How does a protein grip a surface where greasy side chains lie among acidic ones? Covering the leucines and isoleucines is favorable, but any carboxylate covered with them needs a partner to replace its water. That is the problem this site on a Burkholderiaceae non-heme iron oxygenase ferredoxin subunit poses for our binder, a 118-residue nanobody.

The target: MTEQRRQVATLDQVEEGETLRVELGDNALCLYRIQGEVYATDDLCTHGQASLADGLIIDGALIECPLHEGAFDIRTGAPARAPCKLALKRYAVHVEDDAVFVEL

The starting nanobody: EVQLVESGGGLVQPGGSLTLSCAASGFTFSIAVLAWYRQAPGKKRELVAGVTYNGGTQYMDSVKGRFTISRDNAKNSVYLQMNSLRAEDTAVYYCAAKLRFKPGKKYWGQGTLVTVSS

Here is the predicted structure of the unmutated complex.
């Protein structure tokens, strides 16, 4: 029982090309919608104290940190542009009946 | 109080150009993410273009190469240069801001109407 599936949003809350910050107790997630698909990562940038939900989705699938020019691949969480070096934790997403679930 | 005031909308023929402006006040503009959204009648509001404080940009696919977002931090203003306008660009255009210390919150202007019609 190491994975817990939790509804974090409805699909209409996550607009195409947009980010959505979701609070989960002590932590926050960032949701993204790209080409109809929803992705999720930790909201806190691993390079600096910034919310990725306040950034922009650039080059089709990168999330740019709003504090620095660094960026991460939204689909994998991998750092994609300096100065970001540490990957984001990504979460598996399931969409069912317009409810958005993540595996924690 | 956060305020965003759009201007520059109007009637223009297909193929024409307009520049939208948004004057901002009530927050630290230089560290905010600024964006333009639009909403056509009967449709959902959609992101048109965005710009981060460090110059990163995002454009919806249908406007790439035709629209340019820019910001002038000295004037607390964000602009949308719209070229090669098409009938489907007809919408109310809204300026929006996301503030660094208000995560997940978007602030909106009241909108400016752009009509592209012959």
């Amino acid at each position: 029982m190491t994975e817990q599936r939790r509804q974090v949003a409805t699909l209409d809350q996550v607009e195409e090309g947009e980010t959505l910050r979701v609070e989960l107790g002590d932590n926050a997630l960032c949701l993204y919608r790209i080409q109809g698909e929803v992705y999720a990562t930790d909201d806190l940038c691993t390079h600096g104290q910034a919310s990725l939900a306040d950034g922009l989705i650039i080059d089709g699938a990168l999330i740019e940190c709003p504090l620095h020019e660094g960026a991460f691949d939204i689909r994998t969480g991998a750092p994609a542009r300096a100065p970001c070096k540490l990957a984001l934790k990504r979460y598996a997403v399931h969409v069912e009946d317009d409810a958005v679930f993540v595996e924690l | 109080e956060v305020q965003l005031v759009e201007s520059g909308g109007g009637l223009v023929q297909p193929g024409g150009s307009l520049t939208l402006s948004c004057a901002a006040s009530g927050f630290t503009f230089s560290i905010a993410v600024l964006a333009w959204y639009r909403q056509a009648p009967g449709k959902k509001r959609e992101l048109v273009a965005g710009v981060t404080y460090n110059g990163g940009t995002q454009y919806m696919d249908s406007v790439k190469g035709r629209f340019t977002i820019s910001r002038d931090n000295a004037k607390n203003s964000v602009y949308l240069q719209m070229n090669s306008l098409r009938a489907e660009d007809t919408a109310v255009y809204y300026c929006a801001a996301k503030l660094r210390f208000k995560p997940g919150k978007k602030y909106w202007g009241q909108g400016t109407l752009v009509t592209v019609s012959s």

All structures and binding effects here are computed predictions, and none is a laboratory measurement. Numbering runs sequentially along each chain, with no antibody scheme. Each mutant of the binder is compared with the working design, the best version so far.

Q: Are Asn54 to Lys and Lys98 to Ser tolerated together? Asn54, in the CDR2 loop, rests against target Glu69. Lys98, in CDR3, touches target Asp54 and hydrogen bonds to the target backbone at Ala53 and Gly55.

A: No, predicted affinity is lost, and no reliable pose emerges. Losing those hydrogen bonds may matter, but either mutation could be responsible.

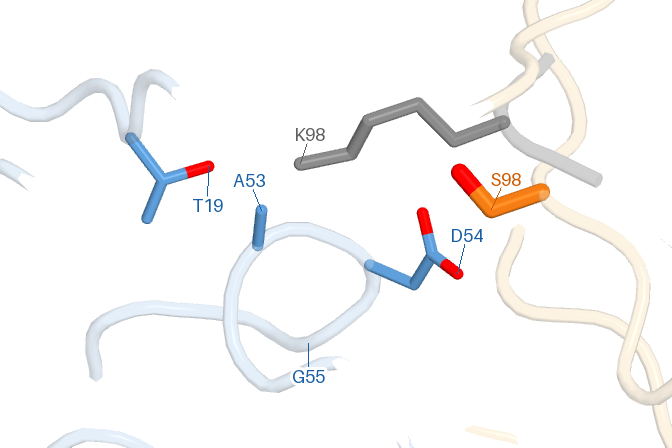
Lys98 to Ser, with the old side chain gray, the new one orange, and target Thr19, Ala53, Asp54 and Gly55 blue. Dashes in these pictures mark polar contacts in a single prediction; only those that persist from model to model count as bonds in the text.

Q: What does Gly56 to Leu do to affinity? This CDR2 glycine grazes target Leu56 and Glu64.

A: It lowers predicted affinity. The binder's placement becomes uncertain, perhaps because the loop needs glycine's small size or flexibility.

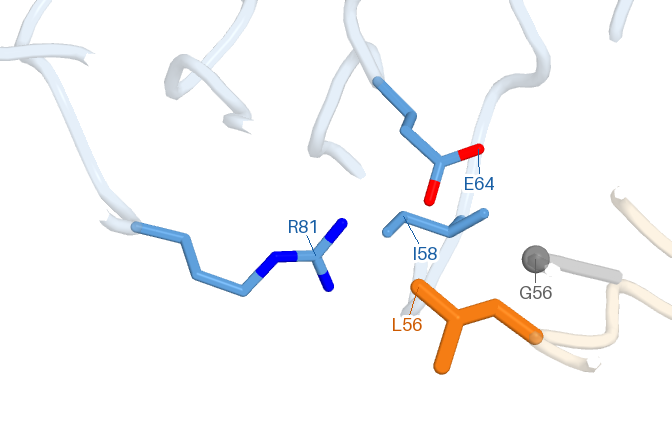
Gly56 to Leu, near target Ile58, Glu64 and Arg81.

Q: Do Gly50 to Lys and Lys106 to Ser affect binding at all? Gly50 in CDR2 brushes target Leu56, while Lys106 in CDR3 forms a salt bridge with target Glu18.

A: Yes, they weaken predicted binding. With no dependable structure, crowding and a missing salt bridge are both plausible causes.

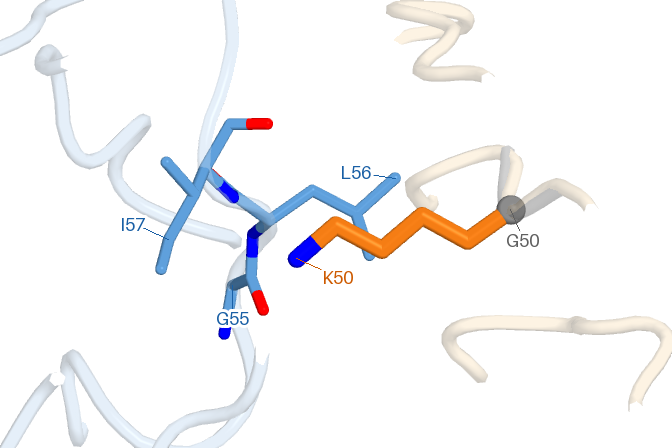
Gly50 to Lys, overlaid on the working design's pose beside target Gly55, Leu56 and Ile57.

Q: With Val51 to Thr, is binding tightened or loosened? This CDR2 valine hardly reaches target Leu56.

A: Seemingly neither, in the prediction, so valine stays. Threonine makes equally little contact, which may explain the indifference, although binder Gln58 loses its hydrogen bond to the backbone of target Ile57.

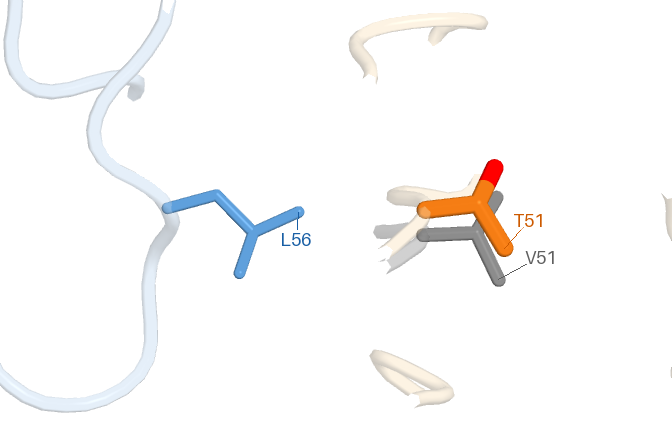
Val51 to Thr, beside target Leu56.

Q: Do Asn54 to Ser and Lys106 to Glu leave affinity intact? The old residues meet target Glu69 and Glu18, respectively.

A: No, predicted affinity drops, and the pose is unresolved. Glutamate could repel target Glu18 where lysine attracts it, but this mutant does not isolate that effect.

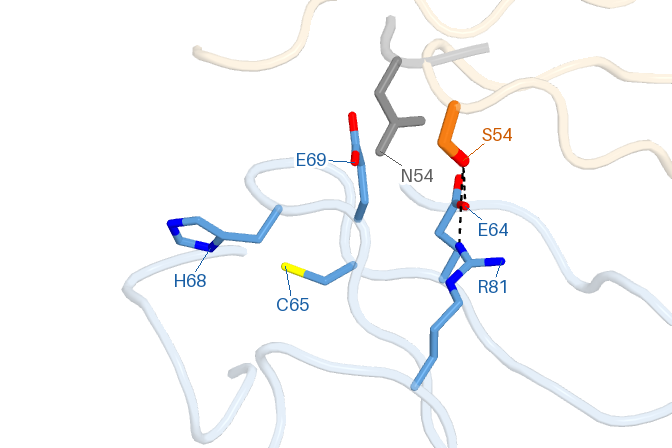
Asn54 to Ser, near target Glu64, His68, Glu69 and Arg81.

Q: Would Val51 to Ile and Gln58 to Gly make the complex more or less stable? Val51 skims target Leu56. Gln58, in CDR2, lies against target Leu56 and Ile57 and hydrogen bonds to the target backbone at Gly17 and Ile57.

A: About equally stable, as modelled, and neither is kept. Both new residues touch only lightly. New hydrogen bonds may compensate: from the backbone of binder Thr57 and Tyr59 to target Asp59, and from binder Asp61 to target Gln35.

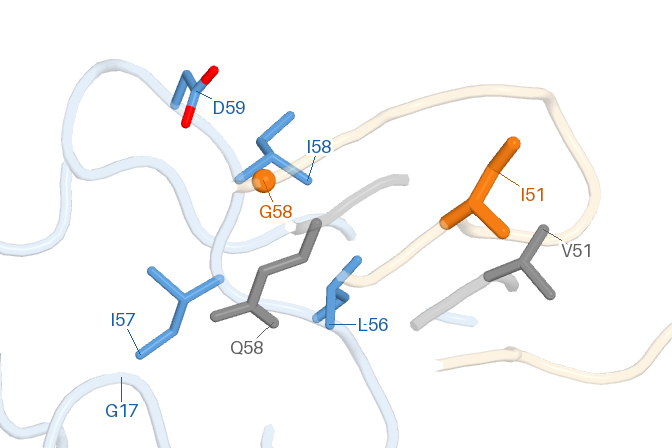
Gln58 to Gly and Val51 to Ile, with target Gly17 and Leu56 through Asp59.

Q: Are Thr52 to Ser and Gln58 to Lys tolerated? Thr52, in CDR2, leans on target Leu56 and hydrogen bonds to target Glu64, while Gln58 holds the target backbone at Gly17 and Ile57.

A: No, computed affinity falls. There is no trustworthy pose, so contacts cannot tell us which mutation is at fault.

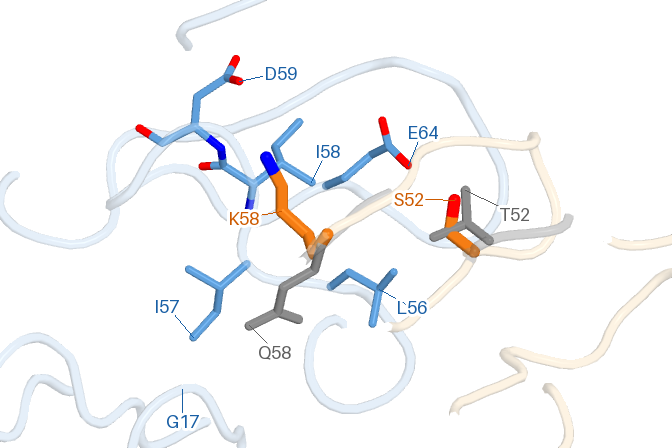
Thr52 to Ser and Gln58 to Lys, overlaid on the working design's pose near target Gly17, Leu56, Ile57 and Glu64.

Q: What do Tyr53 to Phe and Gly56 to Glu do to affinity? Tyr53, in CDR2, covers target Pro66 and Leu67 and hydrogen bonds to the target backbone at Leu67 and His68. Gly56 just reaches target Leu56 and Glu64.

A: They lower predicted affinity and leave the pose uncertain. Replacing glycine with an acid near target Glu64 may hurt, as may removing the tyrosine hydroxyl.

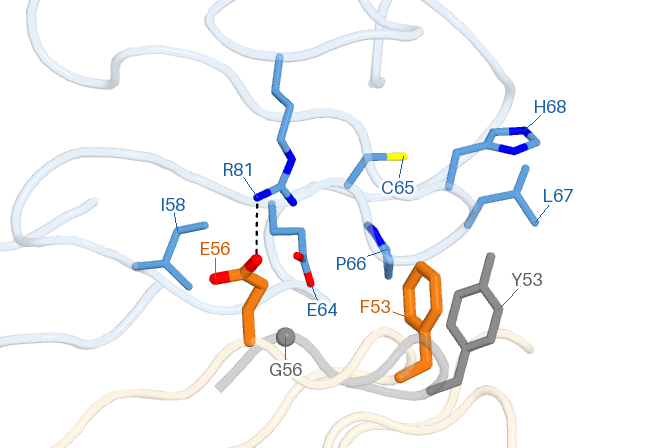
Tyr53 to Phe and Gly56 to Glu, with target Glu64, Pro66, Leu67 and His68.

Q: Do Gln58 to Met and Arg100 to Val change binding at all? Gln58 bonds to the target backbone, and Arg100, in CDR3, sits against target Leu67.

A: Yes, modelled binding weakens, with no convincing pose. Neither new side chain offers the old one's hydrogen bonding, which may be the cost.

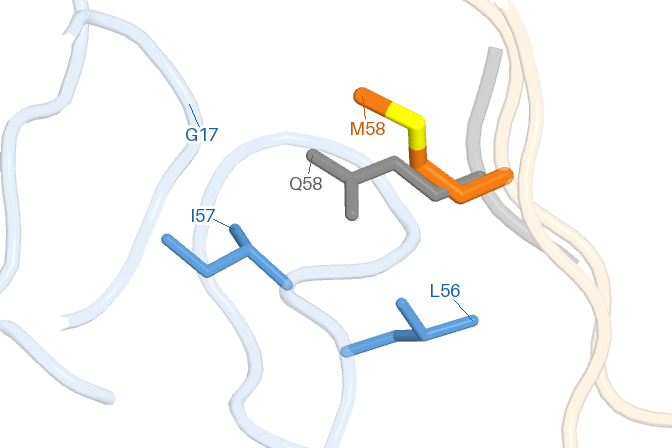
Gln58 to Met, beside target Gly17, Leu56 and Ile57.

Q: With Thr52 to Ser alone, is binding tightened or loosened? The threonine contacts target Leu56 and Glu64.

A: Tightened, by the look of the prediction, and this becomes the working design. Serine keeps both contacts, and binder Asn54 gains a hydrogen bond to target Glu64. Shedding a methyl group may let the loop settle. This also points to Lys58 as the liability in the earlier pairing.

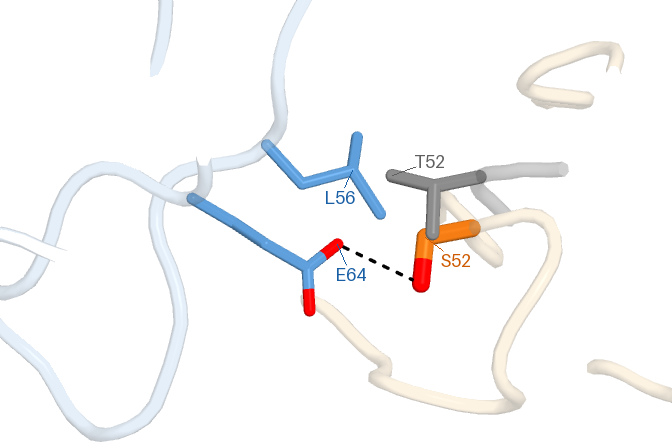
Thr52 to Ser, with target Leu56 and Glu64.

Q: Do Gly50 to Ile and Asn54 to Ala leave affinity intact? Gly50 grazes target Leu56, while Asn54 now bonds to target Glu64 and touches target Glu69.

A: No, predicted affinity drops sharply, and no reliable pose remains. Alanine cannot make that side-chain bond, and isoleucine may crowd position 50, as suspected for lysine.

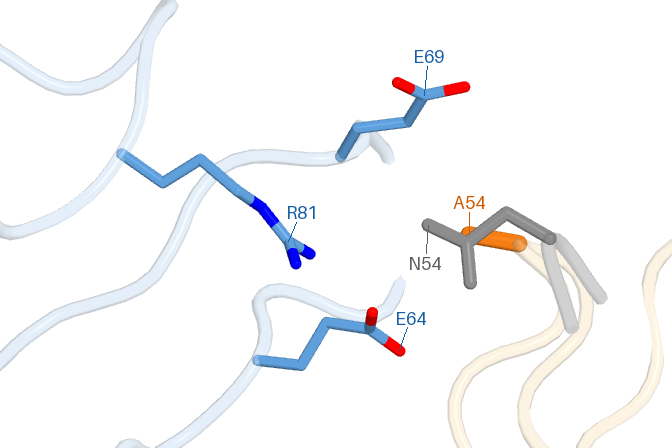
Asn54 to Ala, overlaid on the working design's pose near target Glu64, Glu69 and Arg81.

Q: Would Ser52 to Lys make the complex more or less stable? The serine touches target Leu56 and bonds to target Glu64.

A: Less stable, as computed, with the placement in doubt. Despite the nearby acid, lysine is probably too long for a spot that prefers serine even to threonine.

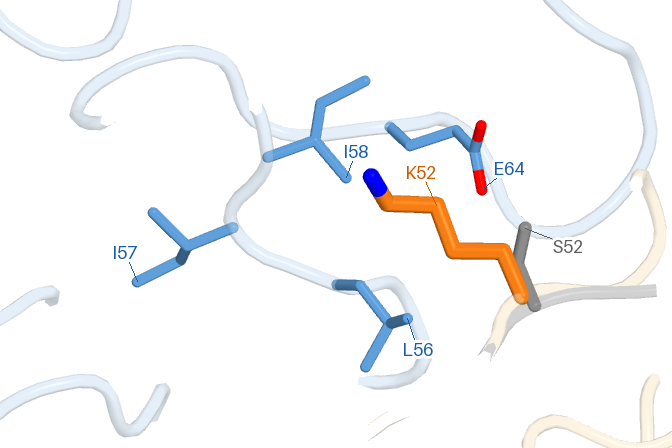
Ser52 to Lys, overlaid on the working design's pose near target Leu56, Ile58 and Glu64.

Q: Are Tyr53 to Ile and Asn54 to Ser tolerated? Tyr53 now contacts target Pro66 and His68, bonding to the latter's backbone, and Asn54 meets target Glu64 and Glu69.

A: Yes, predicted affinity even improves, and both join the working design. Ile53 lies against target Pro66 and Glu69. Ser54 keeps asparagine's contacts and adds a hydrogen bond to target Arg81. The smaller pair may fit better, though the credit cannot be divided.

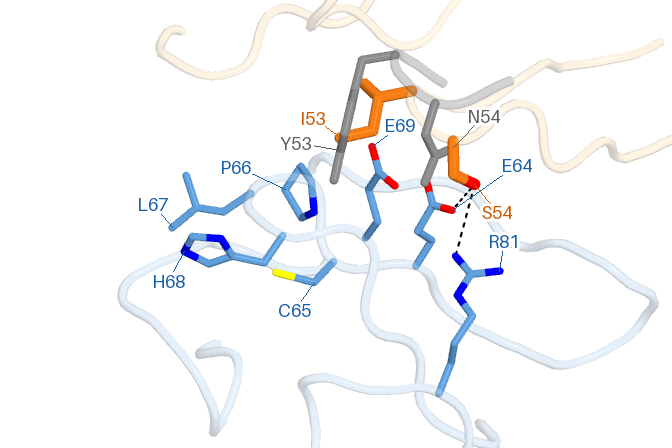
Tyr53 to Ile and Asn54 to Ser, with target Glu64, Pro66, His68, Glu69 and Arg81.

Q: What does Gly56 to Tyr do to affinity? The glycine now brushes target Leu56 and Ile58.

A: It lowers modelled affinity. Tyrosine reaches target Glu69 and Arg81, and the binder shifts. New contacts form with target Leu56 and Pro66, but framework Tyr37 loses target Glu18, and binder Lys44 loses its salt bridge to target Glu15. Accommodating the ring seems to cost more than it returns.

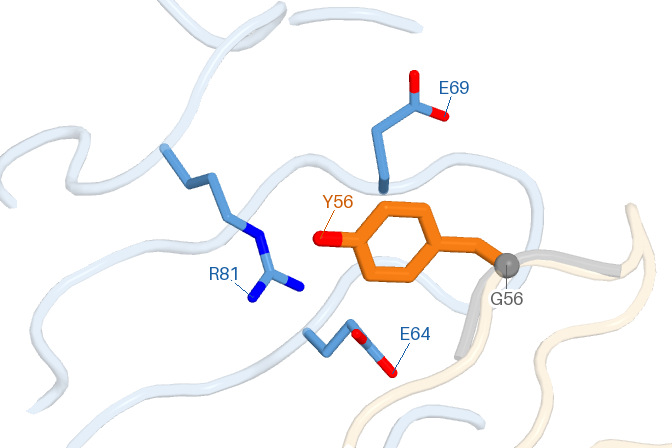
Gly56 to Tyr, with the old binder overlaid on the new pose near target Glu64, Glu69 and Arg81.

Q: Does pairing Gly56 to Tyr with Arg100 to Ser do anything to binding? Gly56 skims target Leu56 and Ile58. Arg100 touches target Leu67 and bonds to the backbone of target Pro66.

A: Yes, it weakens predicted binding. Tyr56 contacts target Ile58 and bonds to target Arg81, which loses its bond with binder Ser54. Ser100 merely rests on target Pro66. The new contacts apparently fail to repay the losses.

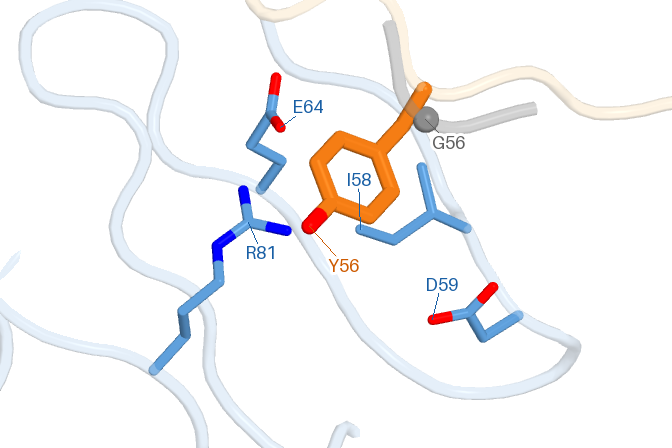
Gly56 to Tyr, with target Ile58, Asp59, Glu64 and Arg81.

Q: With Ile53 to Leu and Gln58 to Arg, is binding tightened or loosened? Ile53 touches target Pro66 and Glu69, while Gln58 contacts target Gly17, Leu56 and Ile57.

A: Loosened, the prediction suggests, and the pose differs. Leu53 meets target Pro66 and Leu67, bonding backbone to backbone with the proline. Arg58 forms a salt bridge with target Glu64 but sits close to target Arg81, whose like charge may offset the gain.

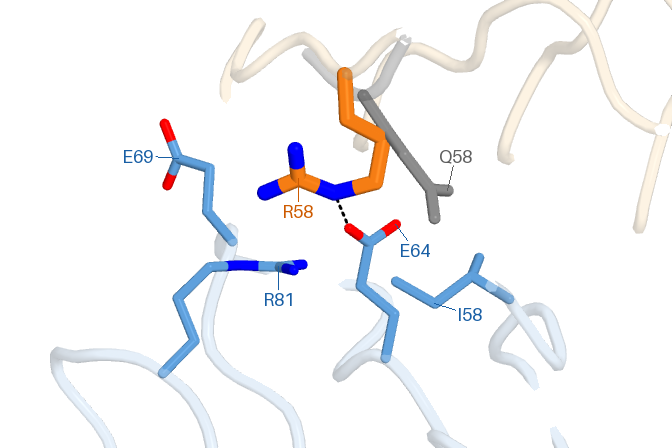
Gln58 to Arg, with the old binder overlaid on the new pose near target Ile58, Glu64 and Arg81.

Q: Do Lys102 to Glu and Pro103 to Phe leave affinity intact? In CDR3, Lys102 has no steady partner, and Pro103 hardly touches target Asp54.

A: Predicted affinity actually increases greatly, and the working design takes both. Phe103 lies against target Arg21 and Ser51. The binder backbone at Phe101, Glu102 and Phe103 hydrogen bonds to target Asp54, and binder Lys98 gains a bond to target Thr19. Replacing proline frees a backbone NH, which may help the loop cradle the acid, though neither mutation is tested alone.

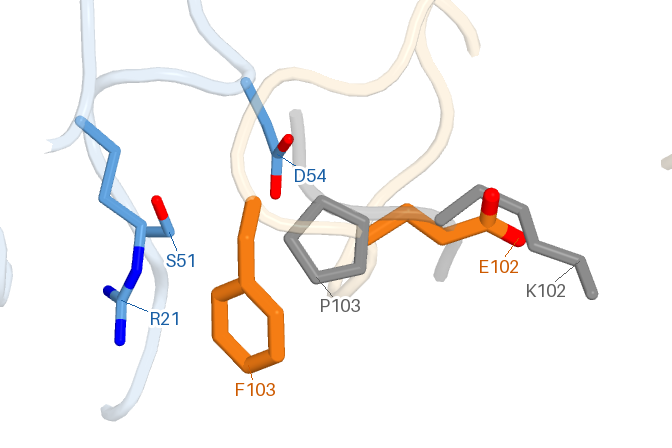
Lys102 to Glu and Pro103 to Phe, with target Arg21, Ser51 and Asp54.

Q: Would Gly56 to Val make the complex more or less stable? The glycine still grazes target Leu56 and Ile58.

A: Far less stable, as modelled, so glycine stays. Valine contacts target Ile58, while binder Gln58 loses its bond to target Gly17. That hardly explains so large a drop, and loop strain may contribute.

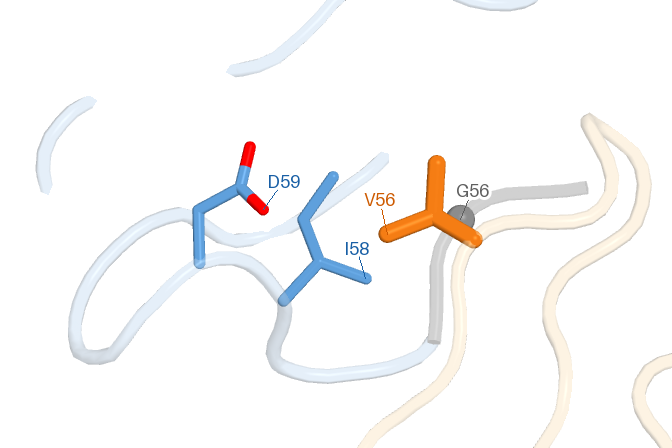
Gly56 to Val, beside target Ile58 and Asp59.

The best design overall carries Thr52 to Ser, Tyr53 to Ile, Asn54 to Ser, Lys102 to Glu and Pro103 to Phe. It is predicted to bind far better than the start, with a confidently modelled interface.

Its sequence: EVQLVESGGGLVQPGGSLTLSCAASGFTFSIAVLAWYRQAPGKKRELVAGVSISGGTQYMDSVKGRFTISRDNAKNSVYLQMNSLRAEDTAVYYCAAKLRFEFGKKYWGQGTLVTVSS

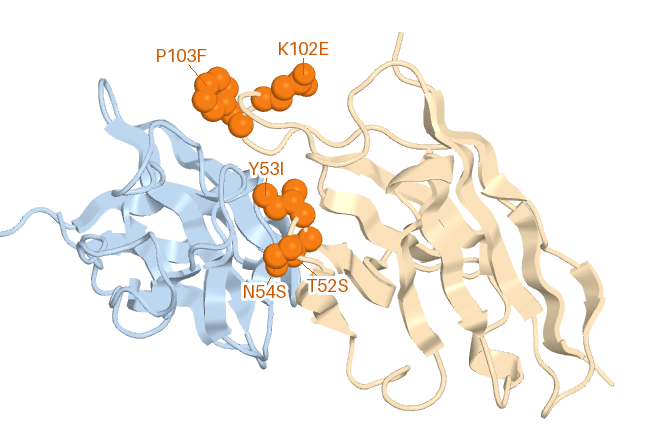
The whole complex, with the target pale blue, the binder pale orange and side chains that differ from the start as orange spheres.

So what does this target want? In CDR2, the predictions favor small hydroxyl side chains at 52 and 54 to bond with target Glu64, alongside a hydrophobic Ile53 against target Pro66. Binder Val33, Ser52 and Gln58 cover target Leu56. In CDR3, they favor a backbone that offers hydrogen bonds to target Asp54 from positions 101 to 104, with Glu102 accompanying an aromatic ring at 103.

The favored design also keeps binder Lys98 and Arg100 reaching for the target backbone, Tyr37 and Lys106 paired with target Glu18, and Lys44 paired with target Glu15, although none is tested individually.

The predictions argue most clearly against replacing binder Gly56 or putting a long side chain at 52. Paired mutations also caution against bulk at 50, lysine, arginine or methionine at 58, and removing the positive side chains at 98, 100 and 106. Acidic as this site is, its carboxylates seem better served by well-placed hydroxyls and backbone amides than by extra positive charge in CDR2.